Biochemist: An isoleucine on one of the target's strands lies beneath a cluster of the starting binder's aromatic side chains. What surrounds it? The proteins are a dUTP diphosphatase from Caudoviricetes and a 72-residue minibinder.

Target: MEFLIKPDADRFPNFIPPARATAKAAGFDLFAQEDMIITGDTVLFDLGFRTKVPKDHVAIIFPRSGLGAKFHVELSNTNGVIDEDYTGLWMAALHLGGKGTKVEQLDWLSAAYEQSSFKEIPDIDDDEDQKALLIKRGDAFAQVLFFPVPDVEVVITHEELPETDRGEGGFGSTTKASA

Starting binder: MEILYSKRFLLKAGGKIYDIELIVDKEGRLIIYIDDEVISRILFLDVNDEESAEKAVEKYAKYVKFFIEEEN

This is the structural model for those sequences.
């Protein structure tokens, strides 16, 4: 199965392709192709490529582990779903989240982000939230995973649903199964 | 050509003077030029008239200096 990538070589002659951080990483890191400053407003920026998602799969863009916790960077649509038949430009919708304590003291999160070029910008005197973040070219700000898409038919029923051990229970409601 | 708002000014940073231009087009795309080179492209979802374009440009004009790395 191939992840076909067509970079926009005219705009980004030194394109940085998606890459796995390790051979067994589930996701491919997505890199900023140019510097960008994000604020509390949602903005879209260009990932610098188009692709053809493999047949019978979907690509889903996720946040990087810990980026929200350390820098309050959020994907404005929670994640990005790239259907198999989409061959347009990949865009990321980003914003800085609201107030709250940043998690800077977690050892493994801190180590993961000490290698980044992300730069917090000091408050600027105005009427709105003054948080801003510089994302440098080459920073990994998101990741993409690929999932198979099963052939699912939507069927409306007015009959009782099949029985299950959990039934209508949730959150650990099946503490003991009957024999 | 289809510009909602633009601003051009000189910025002194690190002992150099930079020619800054910010342009927002009718699609809501902000393009930031430093010395006639594109540095950043940002698309706003809610910028569709001159007033909202001016607000976006004036906001990012404050941040432009942070694209410039100062060297000693």
């Amino acid at each position: 199965m191939e992840f076909l990538i067509k970079p926009d070589a005219d705009r980004f002659p030194n394109f940085i392709p998606p890459a796995r951080a390790t051979a067994k990483a589930a996701g491919f890191d997505l890199f900023a192709q140019e510097d960008m400053i994000i604020t509390g407003d949602t903005v879209l920026f260009d990932l610098g490529f188009r692709t053809k998602v493999p047949k019978d799969h979907v690509a889903i863009i996720f946040p990087r582990s810990g980026l929200g916790a350390k820098f309050h960077v959020e994907l404005s649509n929670t994640n990005g779903v790239i259907d198999e038949d989409y061959t347009g430009l990949w865009m990321a919708a980003l914003h800085l989240g609201g107030k709250g304590t940043k998690v800077e003291q977690l050892d493994w999160l801190s180590a993961a982000y000490e290698q980044s070029s992300f730069k917090e910008i000091p408050d600027i005197d105005d009427d709105e939230d003054q948080k801003a973040l510089l994302i440098k070219r080459g920073d990994a700000f998101a990741q993409v995973l690929f999932f198979p898409v099963p052939d699912v038919e939507v069927v409306i029923t007015h009959e009782e649903l099949p029985e299950t051990d959990r039934g209508e229970g949730g959150f650990g409601s099946t503490t003991k199964a009957s024999a | 050509m289809e510009i909602l708002y633009s601003k051009r000014f000189l910025l002194k940073a690190g002992g150099k003077i930079y020619d800054i231009e910010l342009i927002v087009d009718k699609e809501g795309r902000l393009i930031i030029y430093i010395d006639d080179e594109v540095i950043s492209r940002i698309l706003f979802l809610d910028v569709n008239d001159e007033e909202s374009a001016e607000k976006a440009v004036e906001k990012y004009a404050k941040y432009v200096k942070f694209f410039i790395e100062e060297e000693n």

Structural biologist: That is target I37, part of a hydrophobic patch with I121 and L134 that the binder's helix covers. Alongside, the binder's fourth strand makes backbone hydrogen bonds to target E34 and L44. All structures and binding outcomes here are computed, not measured.

Biochemist: Take I39L+K59A. Binder I39 only grazes target E34 and D35, while K59 hydrogen-bonds to target T39 and pairs with D41.

Structural biologist: The pair is predicted to be neutral, so the start remains the parent, our best design so far. L39 lies against target D35 and bonds to it backbone to backbone, while A59 gives up the lysine's polar contacts. Gain and loss may cancel.

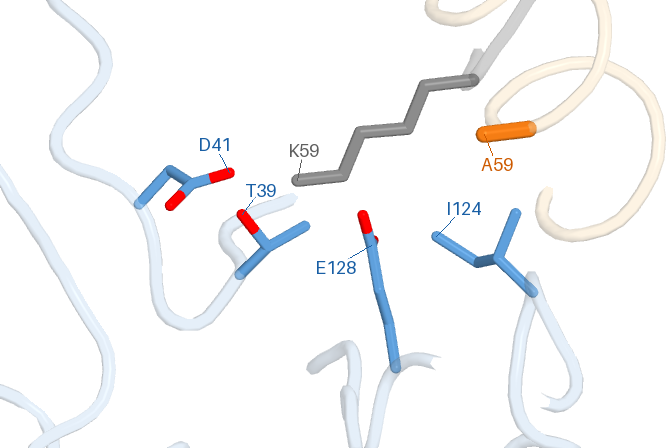
K59A near target T39, D41 and I124, with the old side chain gray, the new one orange and target residues blue. Throughout, dashed lines are the polar contacts of just the one model drawn; the text counts only contacts that most of the models share.

Biochemist: What about I42E+L43I+E69Y? Binder I42 rests on target V43, L43 pairs with the backbone of target L44, and E69 forms a salt bridge with target K136.

Structural biologist: The predicted effect is strongly negative, and no reliable binding mode emerges. A carboxylate on hydrophobic strand residues could be costly, as could losing the salt bridge, but the mutations aren't separated.

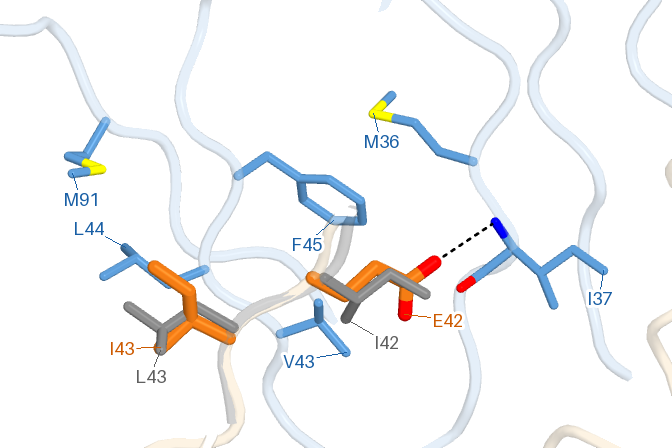
I42E+L43I beside target V43, L44 and F45.

Biochemist: And F67I? That helix phenylalanine touches target D35, M36, I37 and L134.

Structural biologist: This candidate is a better predicted binder and becomes the parent. I67 sits on target I37, I121 and L134, and binder I39 gains a backbone bond to D35, although K59 and Y60 lose hydrogen bonds. The smaller branched side chain probably fits the patch better and lets the strand settle.

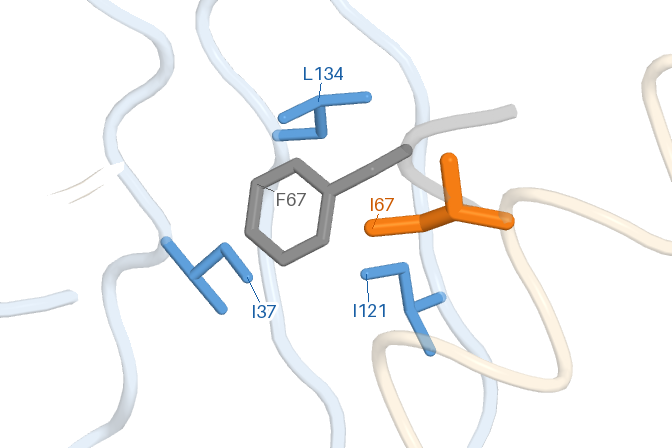
F67I with target I37, I121 and L134, the old binder superposed on the new pose.

Biochemist: How does R41Q fare? Binder R41 leans on target R11 despite their like charges, and meets E34 through packing, a backbone hydrogen bond and a salt bridge.

Structural biologist: The modelled interaction gets weaker. Q41 keeps the backbone bond and the R11 contact but loses the salt bridge and packing with E34. Pairing with that glutamate seems to outweigh repulsion from R11.

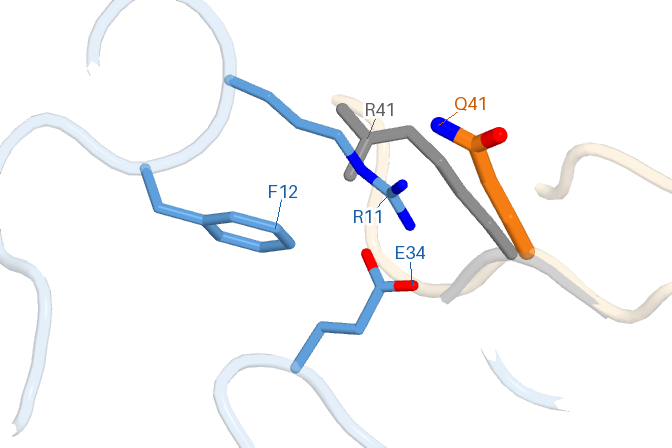
R41Q beside target R11, F12 and E34.

Biochemist: Consider R41I+K59F+I67T. Binder R41 pairs with target E34, K59 with target D41, and I67 covers the hydrophobic patch.

Structural biologist: It is heavily disfavored by the calculation, with no trustworthy pose. Removing both charges while putting a hydroxyl on the patch plausibly costs too much, though their shares are unknown.

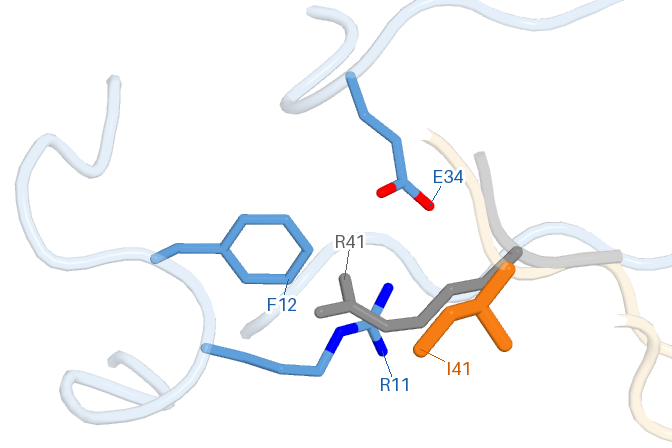
R41I near target R11, F12 and E34.

Biochemist: What of R29W+F66Y? Binder R29, on the third strand, has no consistent target contact, and helix residue F66 lies on target I121 and P122.

Structural biologist: Together they are predicted to be beneficial, and both pass into the new parent. W29 reaches target M91, while Y66 keeps the phenylalanine's partners. Indole against methionine is an attractive explanation, but neither mutation is tested alone.

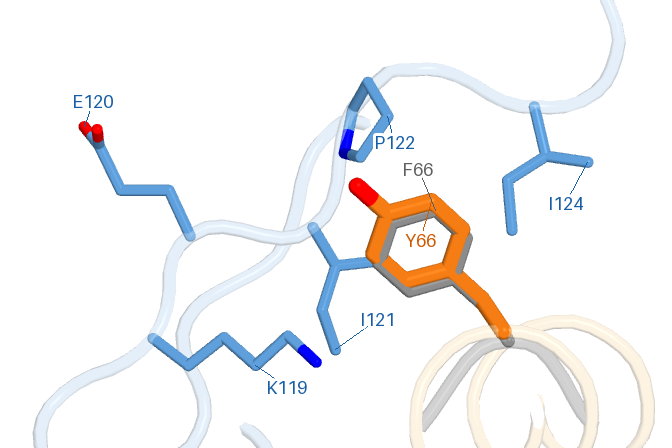
F66Y beside target I121, P122 and I124.

Biochemist: Then R41N+Y60I, replacing the partner of target E34 and a helix tyrosine that touches target I37?

Structural biologist: That is a much poorer predicted binder, and its placement is uncertain. Asparagine cannot supply the salt bridge, and losing the ring at binder position 60 may add to the cost.

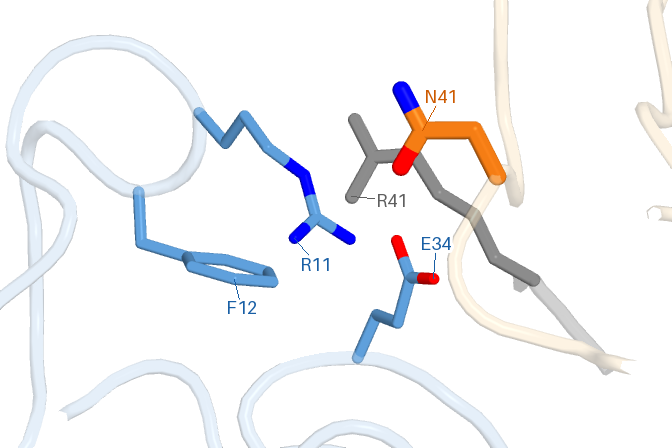
R41N near target R11, F12 and E34.

Biochemist: Binder S40 hydrogen-bonds to the backbone of target D35. What does S40K do?

Structural biologist: By itself it is predicted to be severely deleterious, leaving no dependable pose. Serine can bond at close range between the chains, where a long lysine probably lacks room, even with acidic residues nearby.

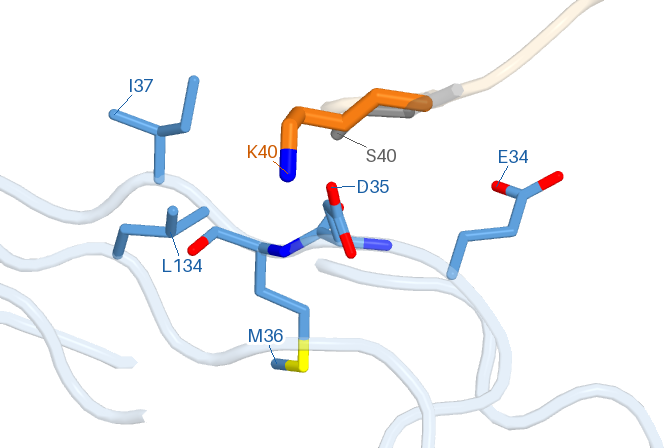
S40K superposed on the parent's pose, with target E34, D35, M36 and I37.

Biochemist: Take L43V+K62H+Y66W. Binder L43 lies along target L44, K62 pairs with target D125 and D129, and Y66 covers target I121 and P122.

Structural biologist: The modelled interaction gets much weaker. V43 adds target M91 and W66 adds K119, but binder W29 loses M91 and E70 loses K119, so these are really exchanges. H62 touches target I124 without the salt bridges, which may contribute.

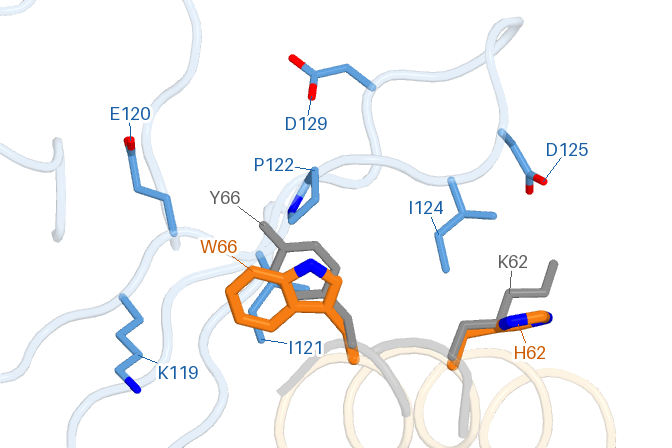
Y66W+K62H with target K119, I121, P122, I124, D125 and D129.

Biochemist: What about L11K+I42A+A56V? Binder I42 touches target V43 and F45. L11, on the first strand, and A56, in the helix, make no lasting target contact.

Structural biologist: The predicted effect is positive, and this candidate becomes the parent. A42 retains only target F45, K11 and V56 stay off the interface, and binder K62 gains contact with target I124. The contacts don't readily explain the gain, and no single mutation can be credited.

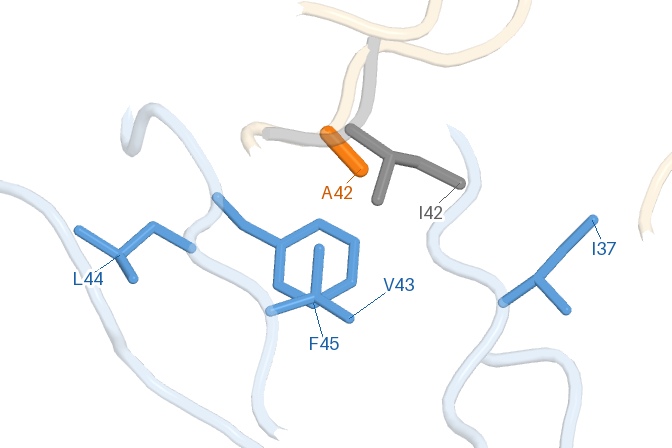
I42A beside target V43, L44 and F45.

Biochemist: And R41W+A42M+E71W? Binder R41 pairs with target E34, A42 touches target F45, and E71, at the helix end, bridges to target K119 and K136.

Structural biologist: The calculation strongly disfavors it. W41 keeps target R11 and the backbone bond, M42 reaches V43 as well as F45, and W71 merely brushes D35 and K136. The added bulk apparently cannot replace the lost salt bridges.

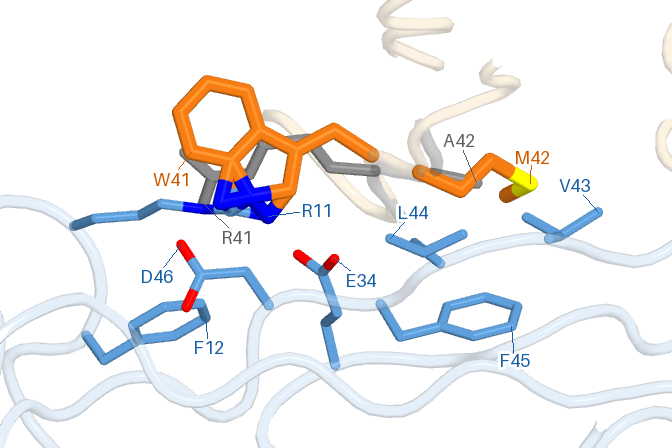
R41W+A42M with target R11, E34, V43 and F45.

Biochemist: Binder I39 bonds to target D35 through its backbone. Does the side chain matter in I39A?

Structural biologist: It does: this is a far poorer predicted binder. The backbone bond survives, yet binder R41 stops packing against target E34, and I67 loses target I121 and L134. I infer that the larger side chain supports the binder's own packing, keeping strand and helix in position.

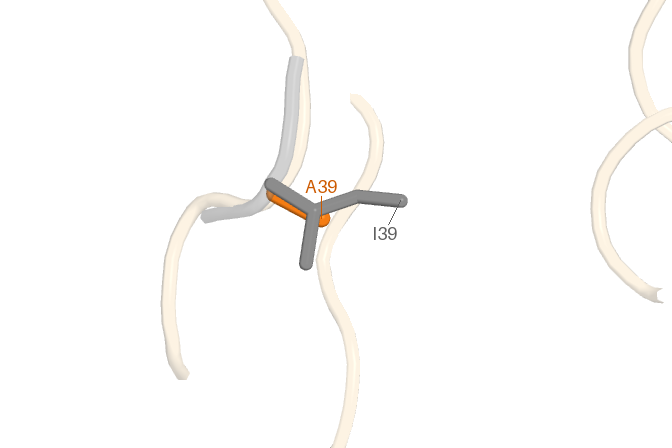
I39A, with no target residue near enough to be drawn.

Biochemist: How about R41E+A42K, at the binder's contacts with target R11, E34 and F45?

Structural biologist: The predicted effect is sharply negative, with no convincing arrangement of the complex. Glutamate might suit target R11 but would face E34, and lysine brings a charge to hydrophobic F45. Either could be responsible.

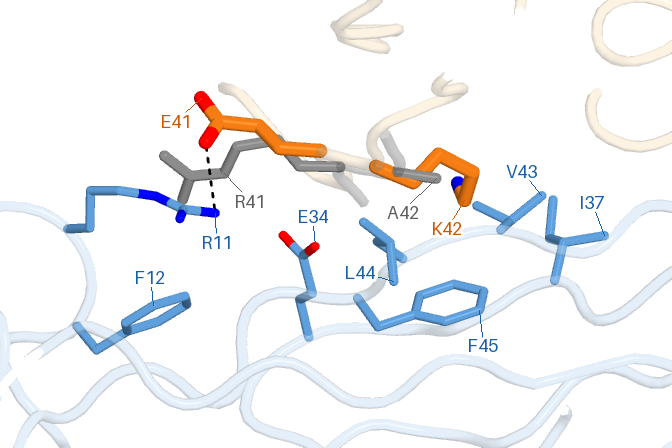
R41E+A42K near target R11, E34, V43 and F45.

Biochemist: Consider S40H+L43Y+F44M. Binder S40 bonds to and rests on target D35, L43 pairs with target L44, and F44 touches target V43.

Structural biologist: They are predicted to be highly deleterious. H40 bonds to the backbones of target D35 and I37 and touches M36 and F45, while Y43 and M44 keep their predecessors' partners. However, binder R41 loses its hold on target E34. Bulk at position 40 may displace the strand, consistent with S40K, though the other mutations could contribute.

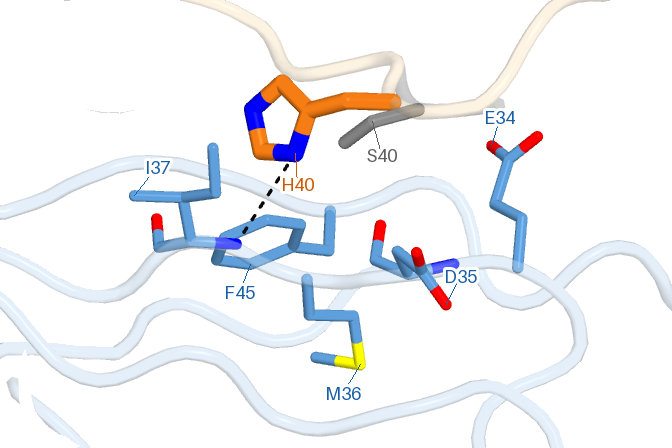
S40H among target E34, D35, M36, I37 and F45.

Biochemist: What happens with Y60R+K62V? Binder Y60 lies on target I37, while K62 touches target I124 and pairs with D127.

Structural biologist: The modelled interaction weakens greatly. R60 still touches I37 and adds a bond to its backbone, and V62 keeps I124 without the salt bridge. Binder K59 switches from target D41 to D125, perhaps compensating for the charge lost beside that acidic loop.

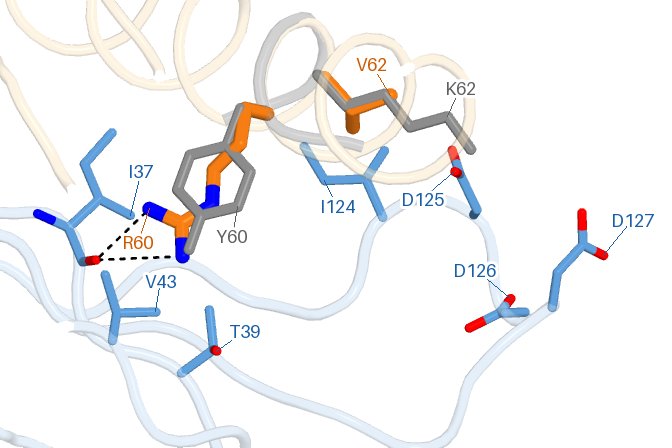
Y60R+K62V with target I37, I124, D125 and D127.

Biochemist: And I39K+L45A+K62Y? Binder I39 bonds to the backbone of target D35, loop residue L45 touches target L44, and K62 meets target I124 and D127.

Structural biologist: This candidate is disfavored by the calculation. K39 retains the backbone bond, A45 loses contact, and Y62 keeps I124 while trading the salt bridge for a bond to the backbone of target P122. That bond presumably fails to repay the lost packing and charge pairing.

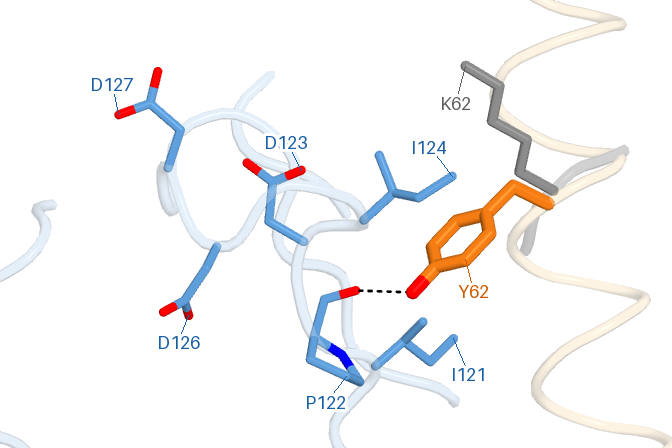
K62Y beside target P122, I124 and D127.

Biochemist: Take R41E+L45I+Y63H. Binder R41 pairs with target E34, L45 touches target L44, and helix residue Y63 spans target I37, T39, I121 and A132.

Structural biologist: It is a much poorer predicted binder. E41 does form a salt bridge with target R11, but gives up the one with E34. I45 keeps L44, and H63 loses target T39. R11 seems a poor substitute partner, although the smaller, more polar ring at position 63 may also hurt.

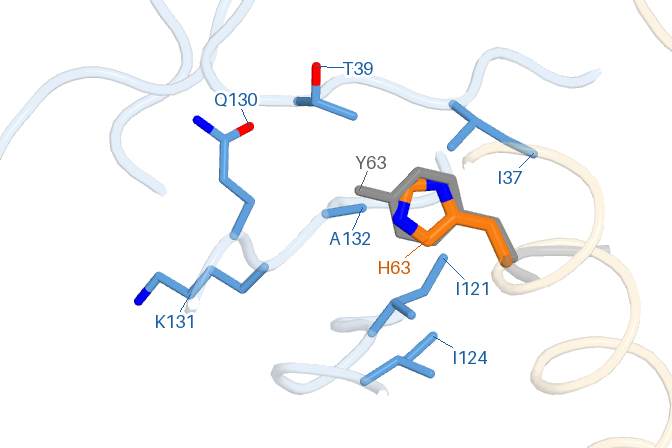
Y63H with target I37, T39, I121 and A132.

Biochemist: What does Y66K do? That binder tyrosine covers target I121, P122 and I124.

Structural biologist: The predicted effect is negative. K66 keeps both isoleucines but loses P122, even as binder Y60 gains a hydrogen bond to target T39. A flat ring probably covers proline better than a flexible, charged chain.

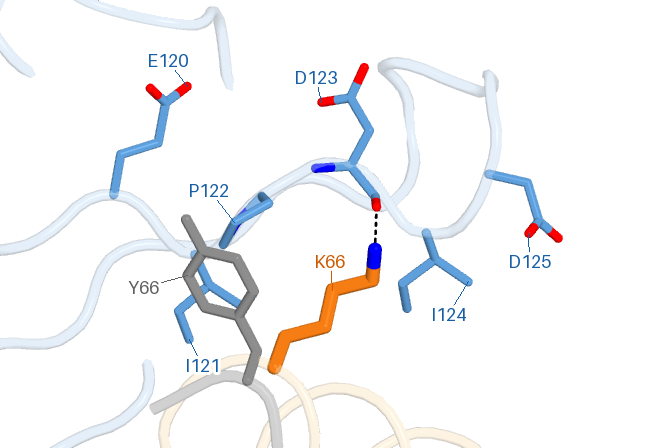
Y66K beside target I121, P122 and I124.

Biochemist: Which design comes out best overall?

Structural biologist: The one carrying L11K+R29W+I42A+A56V+F66Y+F67I. It is a far better predicted binder than the start, with a confidently modelled interface.

Final binder: MEILYSKRFLKKAGGKIYDIELIVDKEGWLIIYIDDEVISRALFLDVNDEESAEKVVEKYAKYVKYIIEEEN

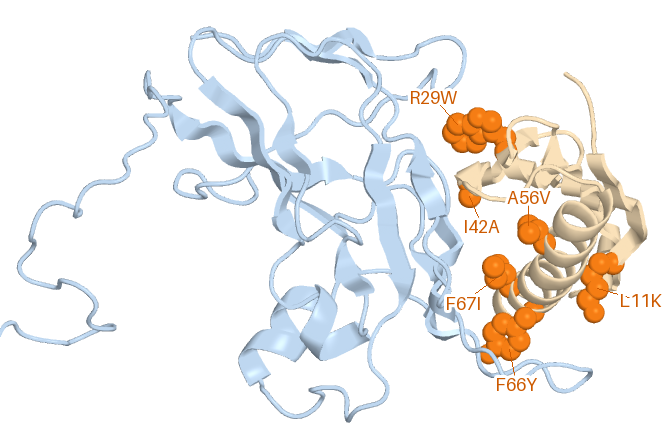
The final complex, with the target pale blue, the binder pale orange and side chains that differ from the start as orange spheres.

Biochemist: So what does this target want from a binder?

Structural biologist: The predictions favor a strand bonded to the backbone of target E34, D35 and L44, beside a helix covering the hydrophobic patch. On the binder strand, single mutations support a large aliphatic residue at 39, a small serine at 40, and arginine at 41 for target E34. On the helix, they support isoleucine at 67 for target I37, I121 and L134, and a ring at 66 for P122.

Evidence elsewhere comes only from combined mutations. It favors binder W29 against target M91, A42 against F45, hydrophobic residues at 43 to 45, and tyrosines at 60 and 63 over I37. It also favors keeping K62 for the acidic loop and E71 for target K119 and K136.

The calculations argue against shrinking binder position 39, enlarging 40, removing the positive charge at 41, or putting charges on the hydrophobic contacts. Extra bulk is seldom favored when it costs a salt bridge.